# Fitting a minibinder to a DUF4262 protein

The target, a DUF4262 domain-containing protein from Pseudonocardiaceae, or possibly one domain of it: MSAVTTDSYADASRTPRPAPRRAPASPVDAVLSPEEAELKEWMLEQAQTRGNAVISVQPGDGVGNFEFTAGAWRTHGVAEAVVIGLPRPMGTVLLDAYVDRAATGEQFRIGVPYEDFFDGVPVLFQKVAERYYPQYFGSAFLLYPMGDFPALQIVVPTPQGQWPWSPDAPPGFRRWQPVLTDTGQPDLA

The starting binder, 67 residues long: MIRMRIEELKDGSYRLIIEADDGKKEITIDFELDENGEIEPDEADEWLIELAARQSKIPFSFFDSEE

Modelled complex:
Amino acid sequence: MSAVTTDSYADASRTPRPAPRRAPASPVDAVLSPEEAELKEWMLEQAQTRGNAVISVQPGDGVGNFEFTAGAWRTHGVAEAVVIGLPRPMGTVLLDAYVDRAATGEQFRIGVPYEDFFDGVPVLFQKVAERYYPQYFGSAFLLYPMGDFPALQIVVPTPQGQWPWSPDAPPGFRRWQPVLTDTGQPDLA
Amino acid sequence: MIRMRIEELKDGSYRLIIEADDGKKEITIDFELDENGEIEPDEADEWLIELAARQSKIPFSFFDSEE
Repeated sequence: MSAVTTDSYADASRTPRPAPRRAPASPVDAVLSPEEAELKEWMLEQAQTRGNAVISVQPGDGVGNFEFTAGAWRTHGVAEAVVIGLPRPMGTVLLDAYVDRAATGEQFRIGVPYEDFFDGVPVLFQKVAERYYPQYFGSAFLLYPMGDFPALQIVVPTPQGQWPWSPDAPPGFRRWQPVLTDTGQPDLA
Repeated sequence: MIRMRIEELKDGSYRLIIEADDGKKEITIDFELDENGEIEPDEADEWLIELAARQSKIPFSFFDSEE
């Protein structure tokens, strides 16, 4: 499966042509393509200079664009994170704020609304089930070939305060921002 | 805390301002509304603009709600 190459904030790359490849059977068996090696090097540099890399993906077909971190775990010992449905650059801004705070030792509890990320709108944290890692953290496997990193989803409501699971949520919102828990349901405190 | 606001510019366009890291990080995006009060395609996301407009008390609404 070709990686979706998205423009970084620095506009560092063009979408490569798909390669006729398969995912490696195990990390030890993998030889990185030139594109994968370049991306890994970029992510390591971002982690070193900014504390994490943020990657943007546009899946299409009614699913919200998403951004995720790679390198927060390696650099700071804090969970990687994904946010679905925020436009650029807001996802990057939110994820950087999360990593900055988590790196100071702040703990974020699952299902507790946090009103101090965005002025006037809360966010919720949810644990990401490992089965979602290839889909939502794909290039993070370049840093963590065994997939052994913790991951959180930062769930963002509509401007009117509706969550994907709210009874009055707009049609399609739950499909647009899926909840990446084992059950597909939020864990609320 | 991430703060967002919208300022109306003298030429009738708008500036979305995003501040993070106690003001150390700032991003601005300029946009215009067409004659129907809608954003031109490929400018700023309507979701983000509506959220910022609420914080700035500007009467934009792209999520149709009669409130």

The site is built mostly from target loops. A nonpolar patch around Pro87, Pro89, Met90, Val93 and Phe118 is accompanied by an acidic loop bearing Asp116 and Asp119, a proline-rich loop around Pro159, and the aromatic residues Phe173 and Trp176. The binder meets this surface with its N-terminus, three strands and a helix.

All structures and binding outcomes here come from computer prediction, not from measurement. Every substitution is in the binder, and each design is built on, and compared with, the best design so far.

## The strands and the loops they face

What happens when the starting binder receives Arg3His and Asp34Asn? The modelled interaction gets stronger. Arg3, on the first strand, forms a salt bridge with target Asp119, whereas His3 hydrogen-bonds to that aspartate and packs against it. A compact polar ring may suit this spot, but loop residue 34 also changes, albeit without steady target contact, so the credit cannot be assigned. The gain comes despite binder Ile2 and Met4 losing contact with target Met90, and Ile2 with target Leu94. Both substitutions carry forward.

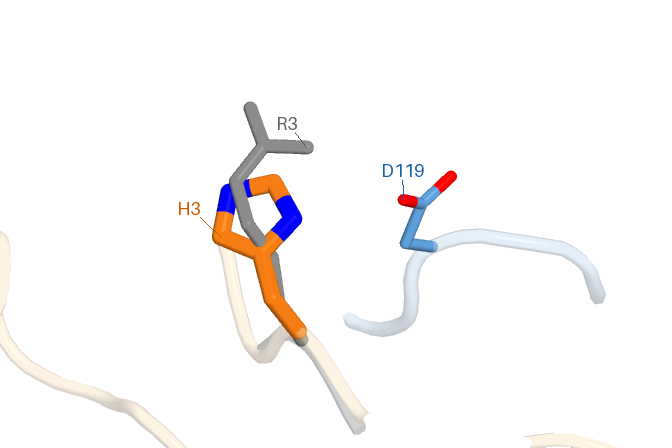
Arg3His beside target Asp119, with the old side chain gray, the new one orange and target residues blue, as in all the close-ups. The close-ups each come from a single predicted structure, whose polar contacts are dashed; some don't hold up in repeat predictions, and the text doesn't count them.

How does the binder fare with Ile27Ala and Ala44Gly? It is far less likely to bind, by the model, and no reliable pose emerges. Ile27, on the third strand, rests against target Pro89, and alanine probably cannot reach that ring as well. Helix residue Ala44 has no steady target contact, though glycine could loosen the helix. Neither change is kept.

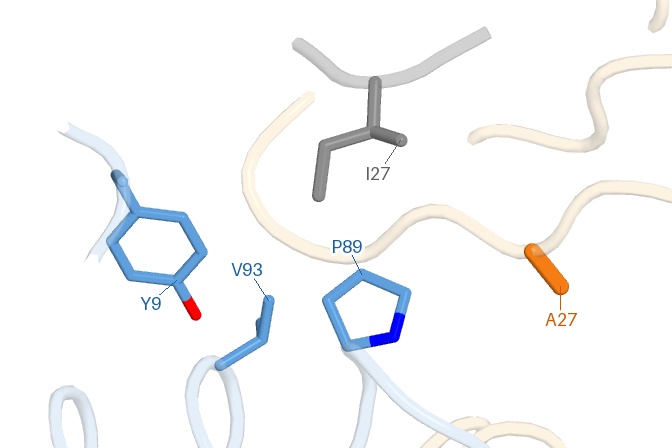
Ile27Ala near target Tyr9, Pro89 and Val93, with the variant laid onto the earlier design's pose.

What do Arg54Gln and Glu66Arg do? They are expected to hurt, and are set aside. From the helix, Arg54 packs against target Pro159 and hydrogen-bonds to its backbone, while Gln54 here only grazes target Pro159 and Gln160. Binder Ile2 regains target Leu94. The lost hydrogen bond may matter, as may the charge reversal at tail position 66, although that residue makes no steady target contact in either form.

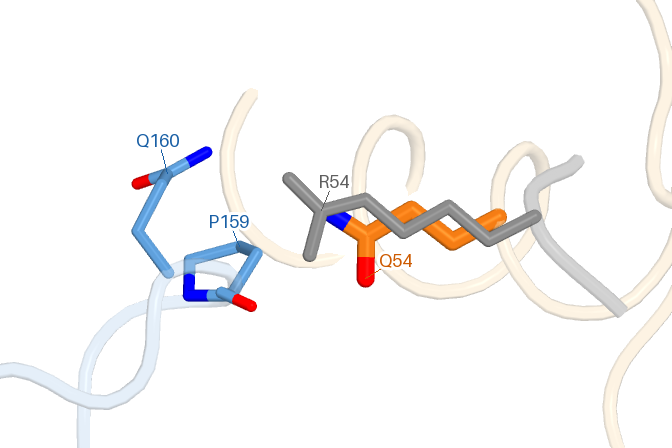
Arg54Gln next to target Pro159 and Gln160.

What follows from His3Arg with Ser65Tyr? The modelled interface deteriorates sharply, leaving the binder's placement uncertain, so His3 and Ser65 stay. Histidine's hydrogen bond and packing with target Asp119 are given up, yet arginine worked at this position in the starting complex. That casts suspicion on the bulky tyrosine in the tail, but Ser65 has no steady target contact, and the contacts do not explain so large a loss.

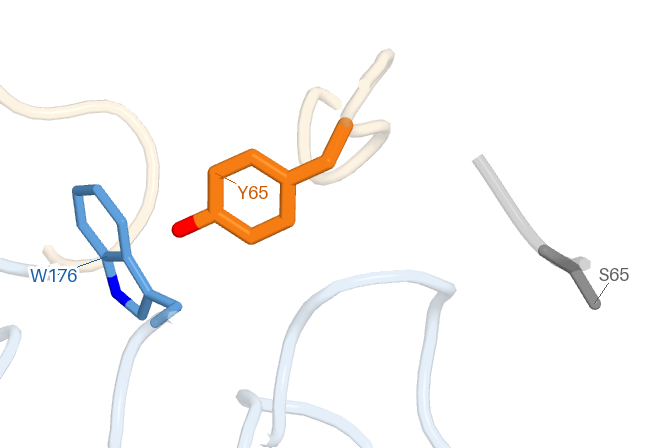
Ser65Tyr and target Trp176, with the variant superimposed on the earlier design's pose.

What is the effect of Ile2Leu, Arg54Lys, Gln55Glu and Glu67Asp together? They are predicted to destabilize the complex severely, with no dependable binding geometry, and are dropped. Ile2 packs against target Val93, Phe117 and Phe118 while its backbone hydrogen-bonds to those of target Phe117 and Asp119. Leucine branches differently and may fit less well. Lysine offers fewer ways than arginine to hydrogen-bond to target Pro159, and Glu55 puts negative charge where Gln55 brushes target Asp119. Glu67 has no steady target contact. The effects cannot be separated.

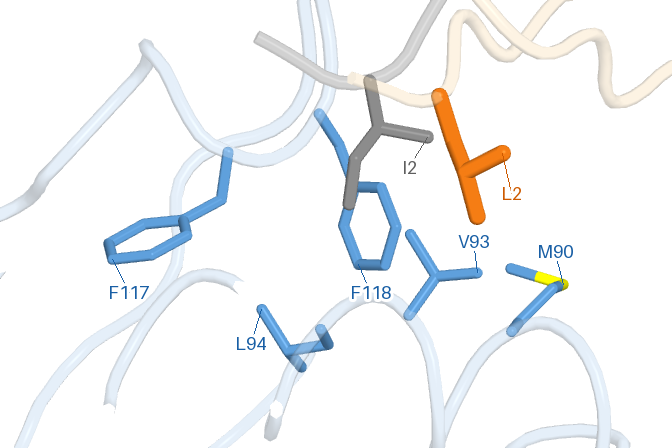
Ile2Leu among target Met90, Val93, Leu94, Phe117 and Phe118.

And Ile27Ala paired with Ile39Val? The modelled interaction gets much weaker, and the binder cannot be placed with confidence. Loop residue Ile39 makes no steady target contact, and valine is a modest change. Since both designs containing Ala27 fare badly, lost packing against target Pro89 is a plausible shared cause. The pair is discarded.

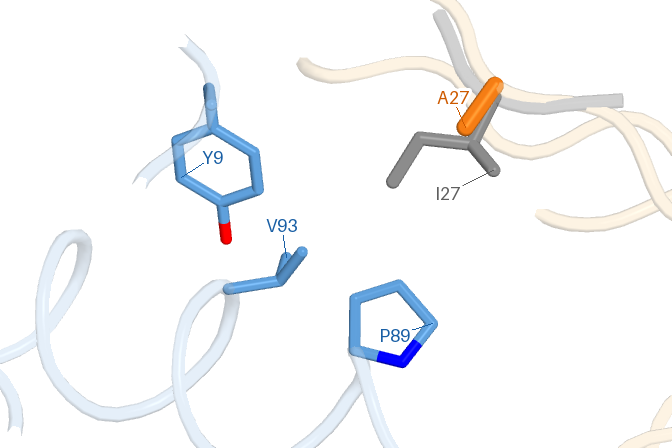
Ile27Ala with target Tyr9, Pro89 and Val93, shown by overlaying the variant on the earlier design's pose.

How about Ile27Leu with Phe63Tyr? This design is much less likely to bind, by the model, which finds no convincing arrangement, and it is not retained. Leucine preserves size and hydrophobicity, so position 27 may need isoleucine's particular shape, whose branching near the backbone also suits a strand. However, binder Phe63 lies against target Pro159, and an added hydroxyl could disturb that nonpolar contact.

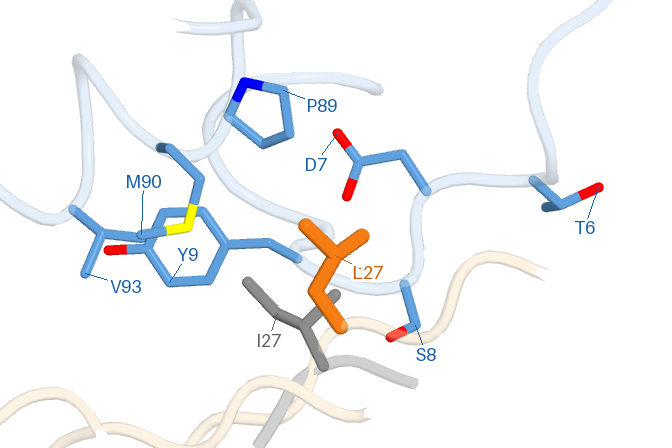
Ile27Leu beside target residues Thr6 to Tyr9, Pro89, Met90 and Val93.

## The helix and the proline-rich surface

What comes of Asp45Val and Glu66Val? They are expected to hurt greatly, and with no trustworthy pose, neither is adopted. Helix residue Asp45 packs against target Pro87, while Glu66 has no steady target contact. Valine might seem a natural partner for proline, but it is a poor helix former, and the pair also removes negative charge from the binder. The contacts alone do not identify the cause.

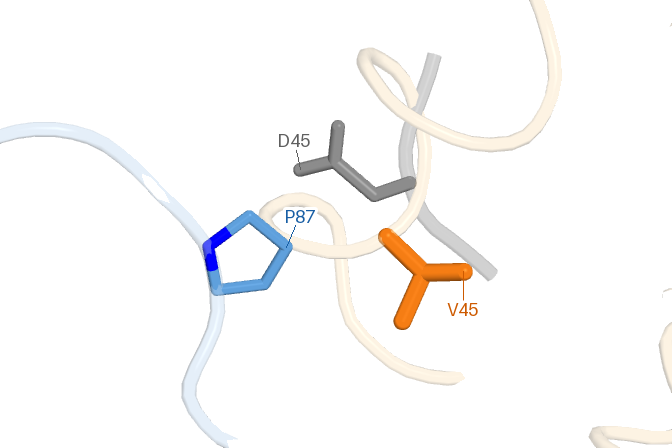
Asp45Val facing target Pro87.

What about Ile2Thr and Trp47Val? The modelled interface deteriorates badly and has no well-defined structure, so both original residues remain. In the best design so far, Trp47 reaches from the helix to target Leu86, Phe118, Val156 and Pro159, and hydrogen-bonds to the backbone of target Pro157. Valine has neither that reach nor a side-chain donor. Threonine, meanwhile, brings a hydroxyl into the nonpolar surroundings of Ile2. Either could be costly.

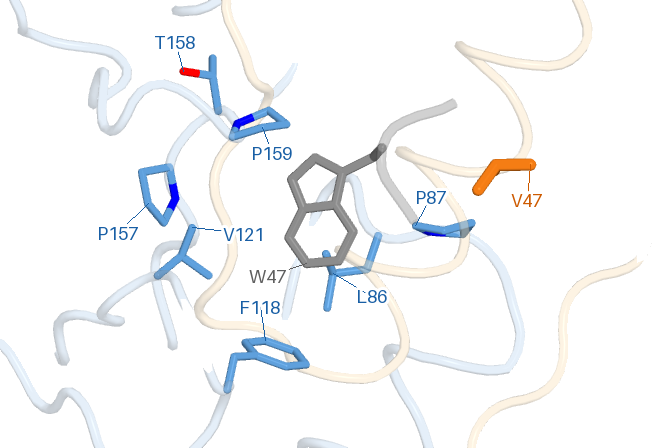
Trp47Val near target Leu86, Pro87, Phe118, Val121 and Pro157 to Pro159, with the variant placed on the earlier design's pose.

How do Leu16Val and Arg54Gln turn out? They are predicted to stabilize the complex, and both join the best design so far. This time Gln54 keeps the hydrogen bond to the backbone of target Pro159, though not arginine's packing. Position 16, on the second strand, has no steady target contact, but the interface shifts: binder Met4 gains target Met90, binder Ile29 gains target Pro89, and binder Ala44 replaces Asp45 against target Pro87. Valine may adjust how the binder's core settles. Gln54 has now appeared in both a loss and a gain, so its companion substitution evidently matters.

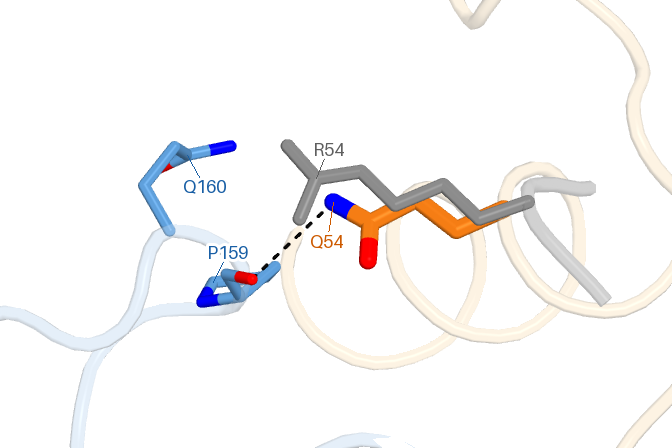
Arg54Gln alongside target Pro159 and Gln160.

## The N-terminus and the acidic loop

What results from Met1Ser, Ile39Phe, Glu43Phe and Gln54Ile? The modelled interaction gets weaker, and the set is left behind. Met1 lies against target Asp116, Phe118 and Asp119, whereas Ser1 only hydrogen-bonds to Asp119. Ile54 loses the hydrogen bond to target Pro159, and binder Met4 loses target Met90. Position 39 still makes no steady target contact.

There are gains too. Helix residue Glu43 packs only against target Trp176, while Phe43 also reaches target Pro170, Gly172 and Phe173. Binder Asp42 meets target Trp176, and binder Gln55 hydrogen-bonds to the backbone of target Asp119. The losses apparently outweigh these additions.

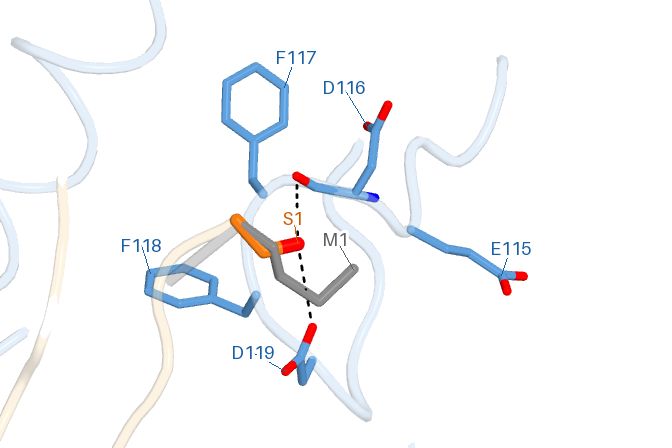
Met1Ser beside the target loop from Glu115 to Asp119.

What changes with Met1Arg and Glu32Tyr? The binder becomes far less likely to bind, by the model, and its position is unresolved, so neither is kept. Arginine might be expected to complement target Asp116 and Asp119, but it replaces a nonpolar side chain that also packs against target Phe118. Loop residue Glu32 has no steady target contact, though an indirect effect of tyrosine remains possible.

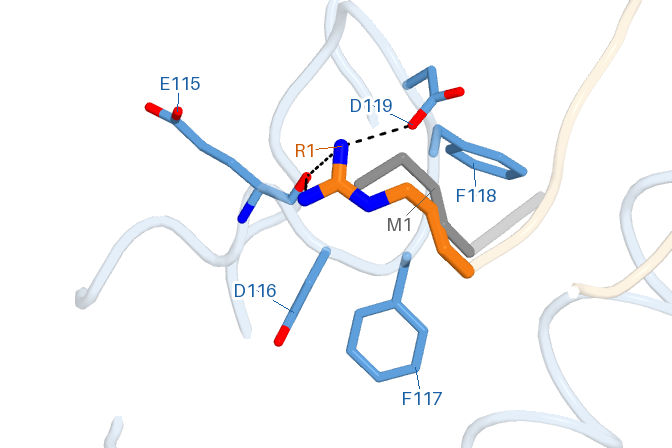
Met1Arg with target Glu115, Asp116, Phe117, Phe118 and Asp119.

And Met1Glu with Ile29Ser? These are predicted to destabilize the complex greatly, yield no credible pose and go no further. Glutamate could repel the acidic target loop, while serine removes the third-strand bulk that now packs against target Pro89. Every replacement of Met1 gives up its nonpolar packing, a possible common cause, although none is made alone.

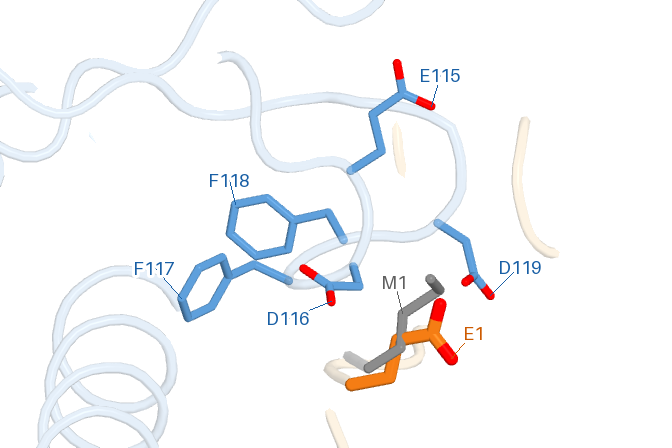
Met1Glu near target residues Glu115 to Asp119.

## The helix and the aromatic residues

How does the helix respond to Glu43Met, Ala44Gly, Asp45Thr and Leu48Ala? The modelled interface improves, and all four carry forward. Met43 extends glutamate's contact with target Trp176 to target Gly172 and Phe173, and its flexible, uncharged side chain plausibly suits those rings. Gly44 only skims target Gly85, Pro87 and Trp176, and Thr45 loses aspartate's slight contact with target Pro87. Ala48, though smaller than leucine, still packs against target Pro87 and Met90.

Trimming the helix may let the binder settle differently: its Ile2 gains target Leu94, its Ile18 gains target Val93, and its Gln55 hydrogen-bonds to the backbone of target Asp119. No single substitution can claim the gain. Glycine's acceptability here adds to the suspicion that Ala27 caused the earlier loss they shared.

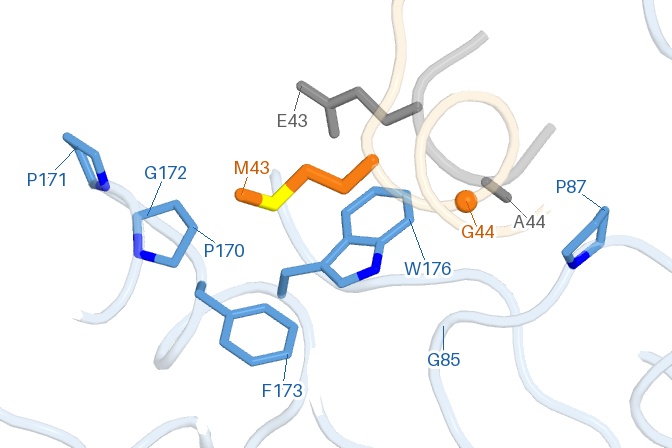
Glu43Met and Ala44Gly near target Gly85, Pro87 and Pro170 to Phe173, along with Trp176.

What happens with Met4Leu and Trp47Leu? They are expected to hurt, and are not adopted. Leu4 keeps methionine's packing against target Met90 and Phe118. Leu47 retains target Leu86, Thr158 and Pro159, but loses Met90, Phe118, Val156 and the hydrogen bond to the backbone of Pro157. The missing tryptophan ring is therefore the likelier cause.

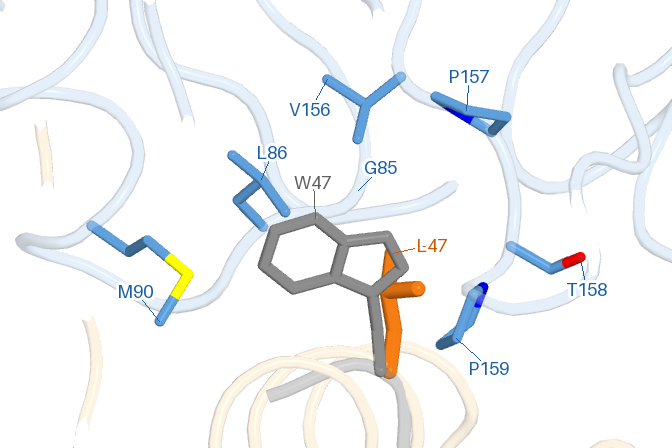
Trp47Leu among target Gly85, Leu86, Met90 and Val156 to Pro159.

## What the target wants

The best design overall combines Arg3His, Leu16Val, Asp34Asn, Glu43Met, Ala44Gly, Asp45Thr, Leu48Ala and Arg54Gln. Its interface is modelled confidently, and it is predicted to be far more likely to bind than the starting design.

Its sequence: MIHMRIEELKDGSYRVIIEADDGKKEITIDFELNENGEIEPDMGTEWAIELAAQQSKIPFSFFDSEE

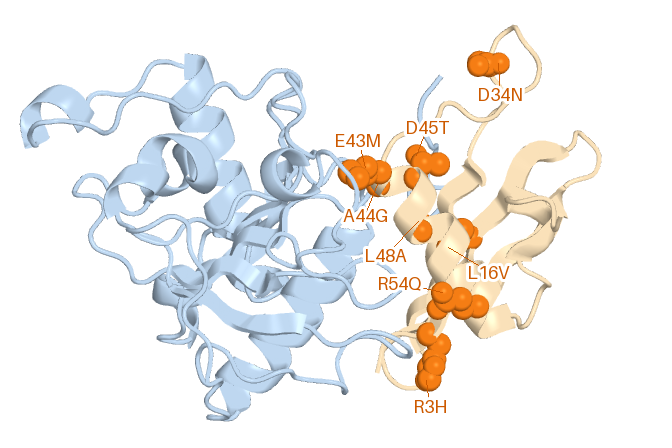
The whole final complex, with the target pale blue, the binder pale orange and side chains that differ from the start as orange spheres.

The predictions favor a largely nonpolar interface aligned by backbone hydrogen bonds. At the binder's N-terminus, they favor Met1, Ile2 and a nonpolar residue at position 4 around target Phe118, with polar His3 and Gln55 meeting target Asp119. On the third strand, Ile27 and Ile29 cover target Pro89, while binder Thr28 and Asp30 pair backbones with target Thr6 and Val4.

On the helix, they favor tryptophan at position 47, for its broad packing and its hydrogen bond to target Pro157. Methionine at 43 suits target Phe173 and Trp176, and small residues at 44 and 48 are accommodated beside target Pro87. Binder Glu50 and Leu51 rest against target Pro159, with Glu50 also hydrogen-bonding to target Gln160.

The predictions argue against charged or small polar residues at position 1, shrinking or reshaping the isoleucines at 2, 27 and 29, and replacing Trp47 with a smaller aliphatic residue. Because substitutions always come in groups, these preferences remain inferences, and even positions with no steady target contact should not be assumed free to change.